Interviewer: The target is thioredoxin: MIIRVFGMGCKKCTETYENVKKALEELEINAEIKKIMDLNEISEWVLMTPAVSFDDDIIFEGKVPSILEVKKELEMYLKR
The starting antibody Fv, numbered sequentially along each chain (H: and L:), is: VH: EVQLQESGPSLVKPSQTLSLTCSVTGVDEDDNEYNWIRKFPGNKFEYMGYILYNGEIYYNPSLKSRISFTRDTSKNQFYLKLNSVTTEDTATYYCAIIRGAIWGAGTTVTVSS VL: DVVMTQSPVSLPVSLGDQASISCRSSQSVVNKYGKTWLHWFLQKPGQSPKLLIYKVSNRMSGVPDRFSGSGSGTDFTFKISRVEAEDLGVYFCFQNGKPPSTFGGGTKLEIK

Designer: All structures and effects on binding here are a model's predictions, presumably reasonable but not measured.

Interviewer: What happens in the first trial, L:tryptophan 37 to arginine?

Designer: It is expected to be a weaker binder. The framework tryptophan lies against target residues Ser43 through Leu47, whereas the arginine variant has no reliable pose. A charge probably suits this partly hydrophobic patch poorly.

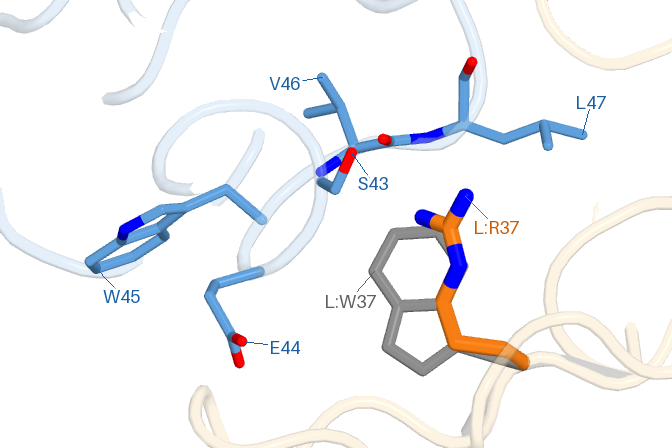
L:tryptophan 37 to arginine, overlaid on the earlier pose near Ser43 through Leu47, with old side chain gray, new orange and target residues blue. The close-ups each come from a single predicted structure, whose polar contacts are dashed; some don't hold up in repeat predictions, and the text doesn't count them.

Interviewer: And H:arginine 99 to aspartate, in CDR-H3?

Designer: Computed binding goes down sharply. The arginine touches target Leu39 and hydrogen-bonds to Ser43 and the backbone of Val46 and Leu47. With aspartate, the model cannot place the antibody confidently. A negative charge may be unwelcome near backbone oxygens.

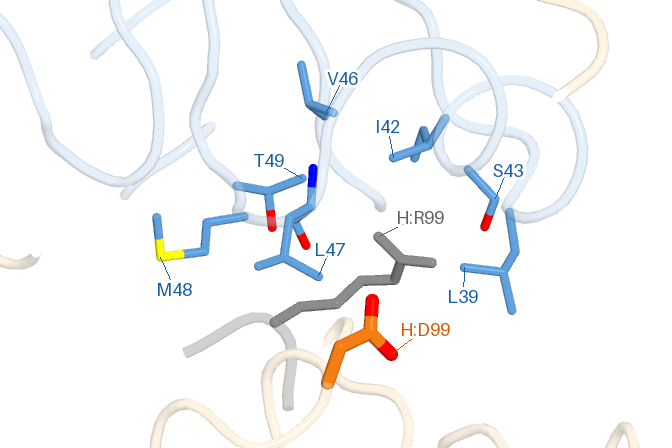
H:arginine 99 to aspartate, overlaid on the earlier pose near target Leu39, Ser43, Val46 and Leu47.

Interviewer: What about L:lysine 55 to arginine, in CDR-L2?

Designer: This is predicted to be beneficial, and becomes the best design so far. Arginine keeps the salt bridge to target Glu61 but loses the hydrogen bond to Trp45's backbone. L:Lys32 gains a salt bridge to target Glu44 and L:Lys35 reaches Ile58, while some contacts with Leu47 go. The benefit may come from those neighboring gains.

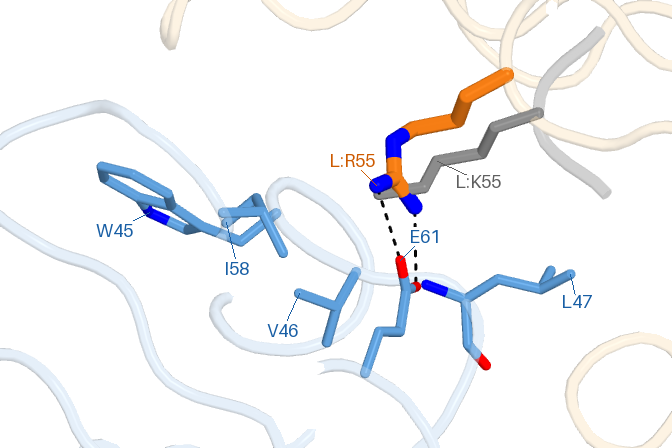
L:lysine 55 to arginine, with target Trp45 and Glu61.

Interviewer: How does L:lysine 35 to methionine fare, in CDR-L1?

Designer: Computed binding goes down. Both side chains rest against target Trp45 and Ile58, but methionine cannot replace lysine's hydrogen bond to the Asp56 backbone, which may account for the drop.

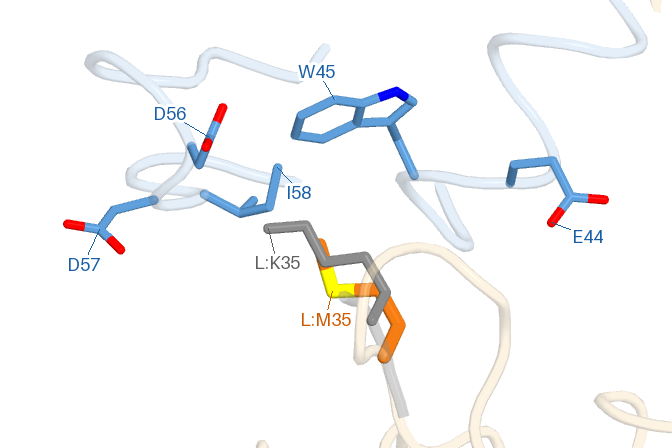
L:lysine 35 to methionine, with target Trp45, Asp56 and Ile58.

Interviewer: And L:tyrosine 54 to lysine, in CDR-L2?

Designer: It is predicted to destabilize the complex. Tyrosine covers target Leu47, Met48 and Glu61. Lysine forms a salt bridge with Glu61 but leaves Met48, and L:Lys32 loses its bridge to Glu44. The ring's coverage seems worth more than the new charge pair.

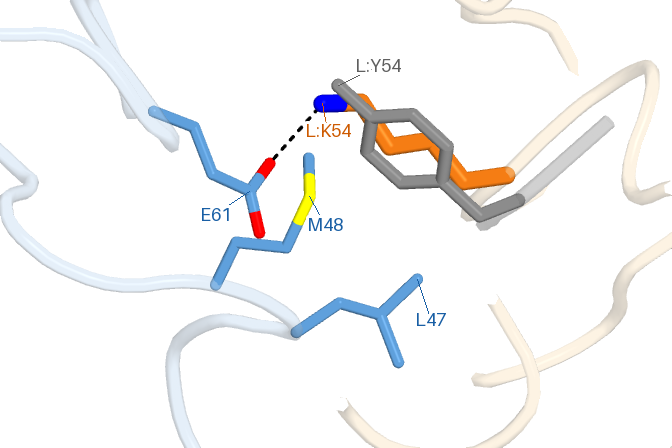
L:tyrosine 54 to lysine, with target Leu47, Met48 and Glu61.

Interviewer: Next come H:aspartate 31 to glutamate, H:arginine 99 to phenylalanine, L:tyrosine 33 to histidine and L:tryptophan 37 to methionine, together.

Designer: The combination is predicted to be deleterious. H:Glu31 stays against target Met8 and L:His33 adds a hydrogen bond to Glu44. However, H:Phe99 loses the bond to Ser43, L:Met37 only grazes the target, and H:Glu56 sits near the like-charged target Asp38. No single mutation can be blamed.

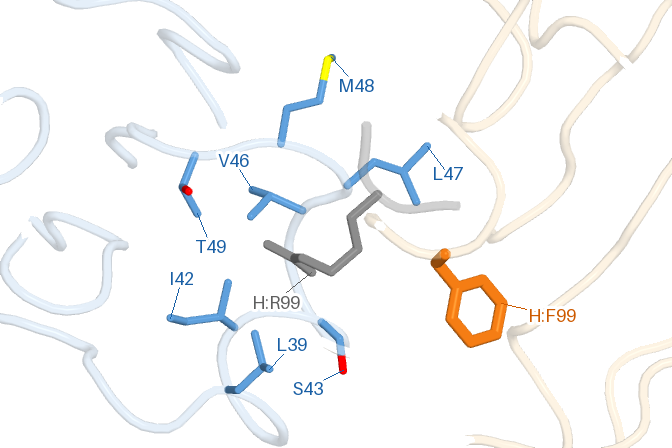
H:arginine 99 to phenylalanine, with target Ser43, Leu47 and their neighbors.

Interviewer: What does H:arginine 99 to leucine do?

Designer: It is predicted to be neutral, so arginine stays. Leucine keeps the contact with target Leu47 and gives up the hydrogen bond to Ser43, suggesting that bond is dispensable in this design.

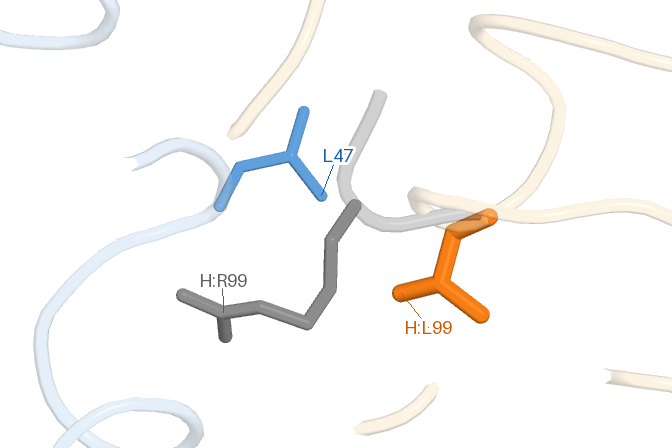
H:arginine 99 to leucine near target Leu47, with the earlier binder overlaid on the new pose.

Interviewer: And L:tryptophan 37 to threonine?

Designer: Computed binding is about unchanged, and tryptophan is kept. Threonine merely brushes target Ser43 and Glu44, giving up broad packing and a backbone hydrogen bond. Other residues may compensate: H:Tyr50 meets target Leu39, L:His39 meets Leu47 and L:Arg55 meets Ile58. The large ring appears replaceable, though not by arginine.

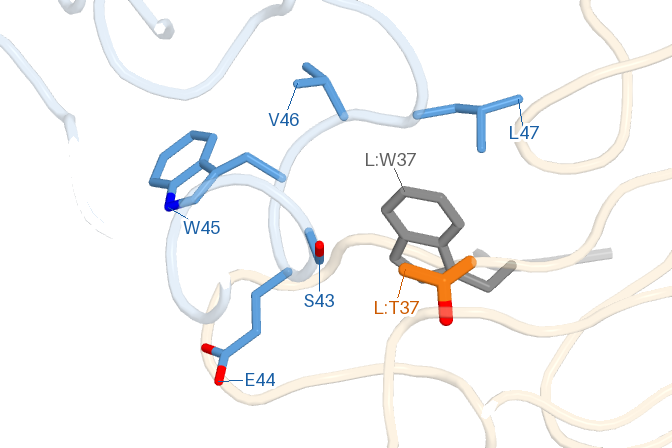
L:tryptophan 37 to threonine, with target Ser43 through Leu47.

Interviewer: What about L:tyrosine 33 to isoleucine, in CDR-L1?

Designer: The variant is expected to bind about as well, and tyrosine remains. Isoleucine sits against the same target residues, Glu44 and Trp45, so a nonaromatic hydrophobic side chain seems sufficient.

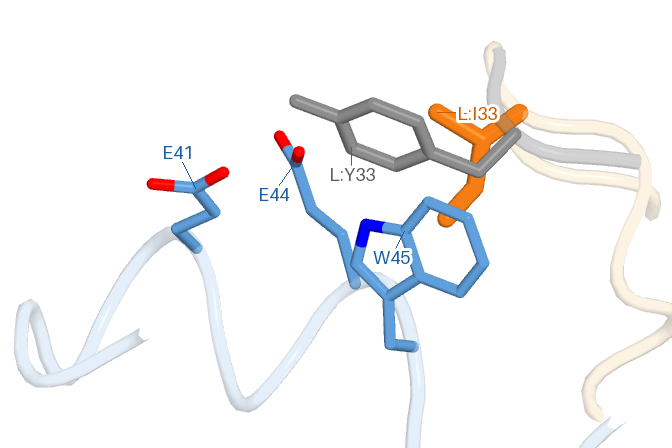
L:tyrosine 33 to isoleucine, with target Glu41, Glu44 and Trp45.

Interviewer: And H:tyrosine 53 to isoleucine, in CDR-H2?

Designer: This is expected to be a much stronger binder, now the best design so far. Tyrosine makes no lasting contact, and isoleucine only skims target Leu39. Elsewhere, H:Asp28 gains a salt bridge to target Lys12, H:Asn32 meets Leu39 and L:Tyr33 meets Glu41, while H:Asp31 leaves Met8. Isoleucine's own contact hardly explains the gain; perhaps it lets CDR-H1 settle differently.

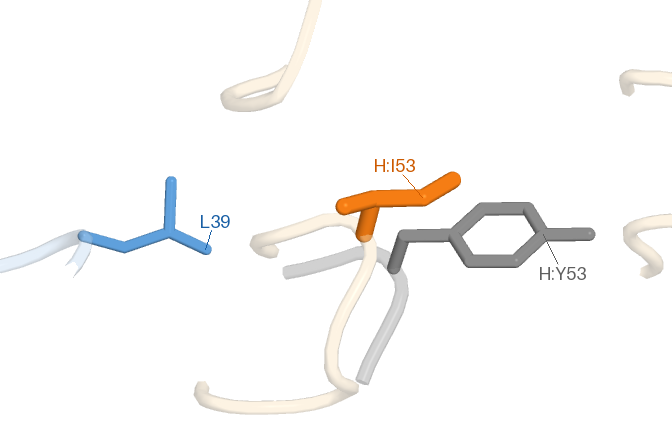
H:tyrosine 53 to isoleucine, with target Leu39.

Interviewer: How does L:lysine 35 to isoleucine fare?

Designer: It is predicted to be deleterious. Isoleucine keeps target Trp45 but loses Ile58 and the Asp56 backbone bond. Methionine also lacks that bond, which again suggests it is useful.

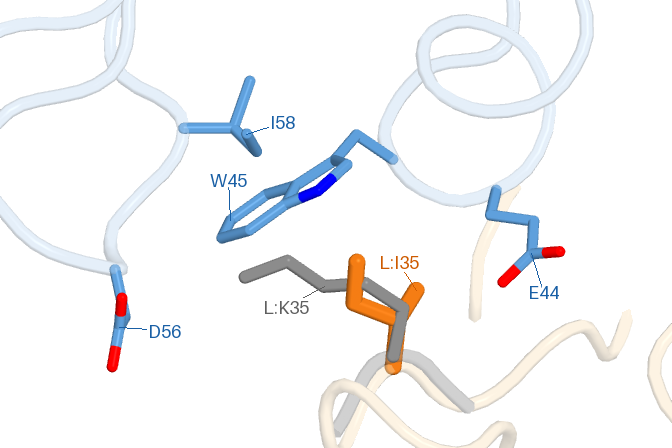
L:lysine 35 to isoleucine, with target Trp45, Asp56 and Ile58.

Interviewer: What about combining H:isoleucine 98 to phenylalanine, L:lysine 35 to isoleucine, L:arginine 55 to lysine and L:glycine 97 to leucine?

Designer: Together they are predicted to stabilize the complex, and all carry forward in the best design so far. In CDR-H3, H:Phe98 lies against target Met48 and Thr49, where isoleucine touches Leu47, and H:Ala101 now meets Leu47 and Met48. L:Lys55 regains the Trp45 backbone bond and keeps Glu61. L:Ile35 again touches only Trp45, and L:Leu97 makes no consistent contact. Better hydrophobic packing may outweigh the lost Asp56 bond, but the credit cannot be divided.

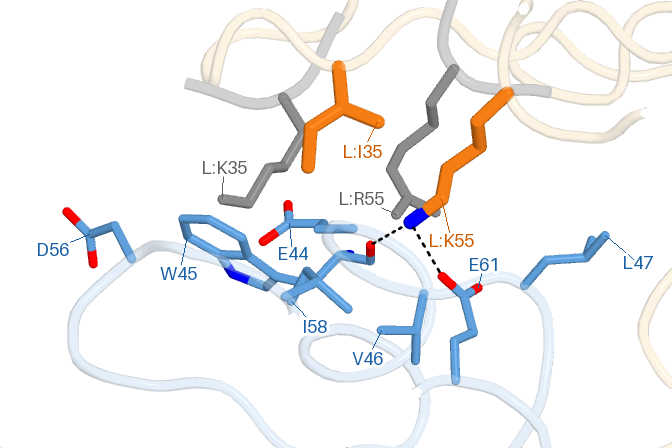
L:arginine 55 to lysine and L:lysine 35 to isoleucine, with target Trp45, Asp56, Ile58 and Glu61.

Interviewer: And H:arginine 99 to phenylalanine by itself?

Designer: Computed binding falls. Arginine now touches target Ser43 and hydrogen-bonds to its backbone, while phenylalanine rests on Leu39 instead. Since leucine is tolerated in an earlier design, the ring's shape or the changed surroundings may matter as much as the lost bond.

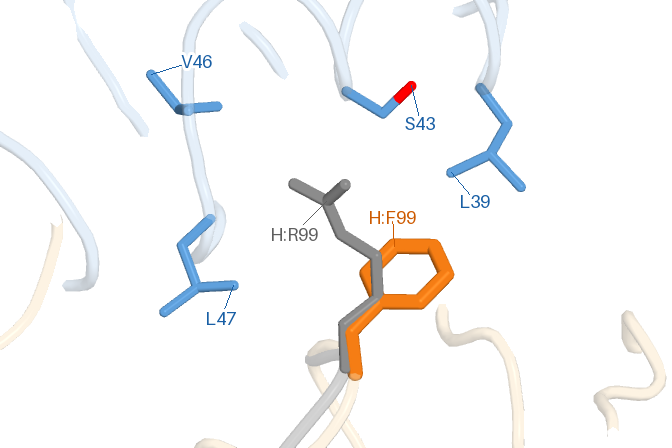
H:arginine 99 to phenylalanine, with target Leu39 and Ser43.

Interviewer: What does H:alanine 101 to lysine do?

Designer: It is predicted to destabilize the complex severely. Alanine fits against target Leu47 and Met48; lysine keeps only Met48, and new contacts elsewhere do not make up for it. A long, charged side chain probably fits badly against this nonpolar surface.

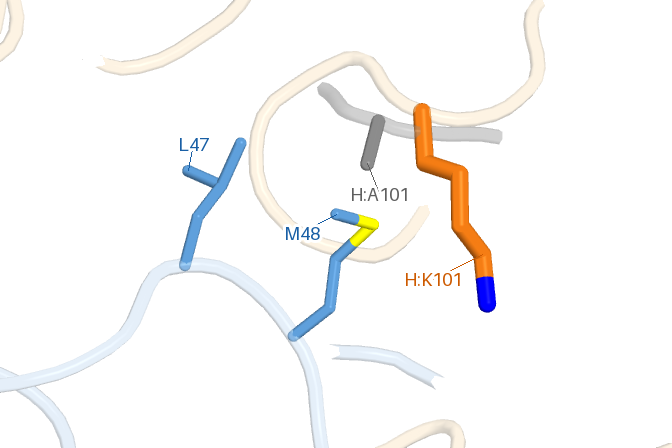
H:alanine 101 to lysine, with target Leu47 and Met48.

Interviewer: Next are H:arginine 99 to phenylalanine, L:valine 29 to leucine, L:tyrosine 33 to histidine and L:isoleucine 35 to lysine.

Designer: This set is expected to be a weaker binder. L:His33 hydrogen-bonds to target Glu44, L:Lys35 recovers the Asp56 backbone bond, and L:Leu29, like valine, stays clear of the target. H:Phe99 again trades Ser43 for Leu39. That mutation is unfavorable alone, and the others evidently do not rescue it.

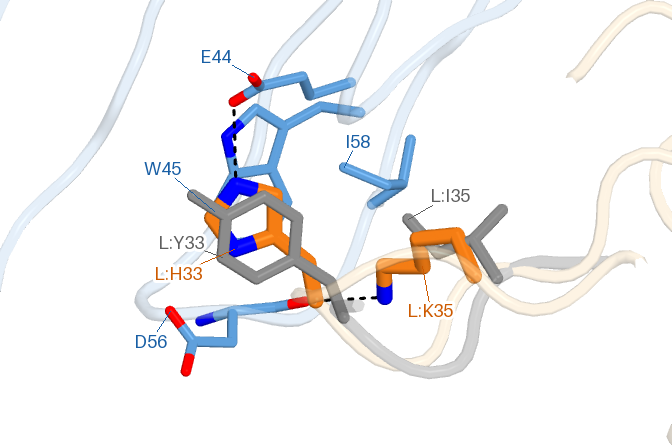
L:tyrosine 33 to histidine and L:isoleucine 35 to lysine, with target Glu44, Trp45 and Asp56.

Interviewer: And H:phenylalanine 98 to leucine?

Designer: Computed binding goes down. Leucine gives up target Met48 and Thr49 and scarcely reaches Leu47, which H:Ala101 also loses. This suggests the larger ring contributes in its own right.

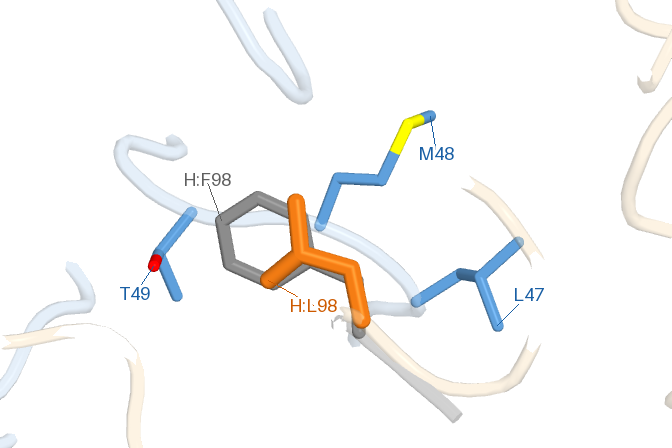
H:phenylalanine 98 to leucine, with target Leu47, Met48 and Thr49.

Interviewer: What about H:aspartate 30 to tryptophan, H:arginine 99 to isoleucine, L:tyrosine 33 to phenylalanine and L:asparagine 96 to glutamine?

Designer: They are predicted to be strongly deleterious. H:Trp30 loses a faint contact with target Cys10, and H:Ile99 leaves Ser43. L:Phe33 and L:Gln96 keep their predecessors' contacts, but H:Ala101 loses Met48 and L:Lys32 loses its Glu44 salt bridge. The losses are scattered, with no one mutation clearly responsible.

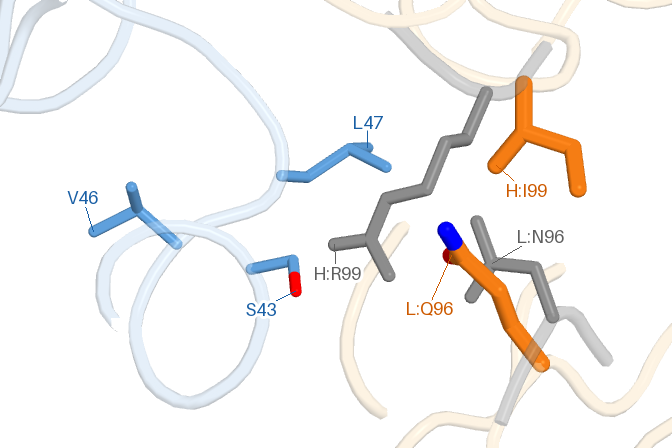
H:arginine 99 to isoleucine and L:asparagine 96 to glutamine, with target Ser43, Val46 and Leu47.

Interviewer: Which design is best overall?

Designer: The one from trial 12, expected to be a much stronger binder than the start, with a confidently modelled interface. It carries H:Ile53, H:Phe98, L:Ile35 and L:Leu97, with lysine restored at L:55.

Its sequence is: VH: EVQLQESGPSLVKPSQTLSLTCSVTGVDEDDNEYNWIRKFPGNKFEYMGYILINGEIYYNPSLKSRISFTRDTSKNQFYLKLNSVTTEDTATYYCAIFRGAIWGAGTTVTVSS VL: DVVMTQSPVSLPVSLGDQASISCRSSQSVVNKYGITWLHWFLQKPGQSPKLLIYKVSNRMSGVPDRFSGSGSGTDFTFKISRVEAEDLGVYFCFQNLKPPSTFGGGTKLEIK

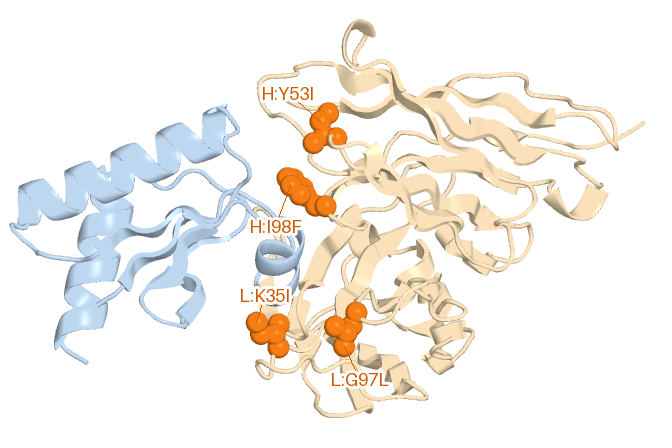
The whole final complex, with target pale blue, binder pale orange and side chains that differ from the start as orange spheres.

Interviewer: So what does this target want from a binder?

Designer: The predictions favor covering target Ser43 through Thr49, especially Leu47 and Met48, with aromatic rings at H:98 and L:54 and a small alanine at H:101. L:Trp37 spans much of this stretch, although threonine is tolerated in an earlier design, and L:33 accepts tyrosine or isoleucine against Glu44 and Trp45.

Positive charges suit the acidic edges, with L:Lys32 at target Glu44 and lysine or arginine at L:55 by Glu61. Arginine serves at H:99 beside Ser43, with leucine neutral where tried. Isoleucine is favored over tyrosine at H:53, probably indirectly. At L:35, lysine fares better in single swaps, and isoleucine gets in only alongside other mutations.

The predictions argue against arginine at L:37, lysine at L:54 or H:101, leucine at H:98, and aspartate or phenylalanine at H:99. Broadly, they favor keeping new charges off the hydrophobic center.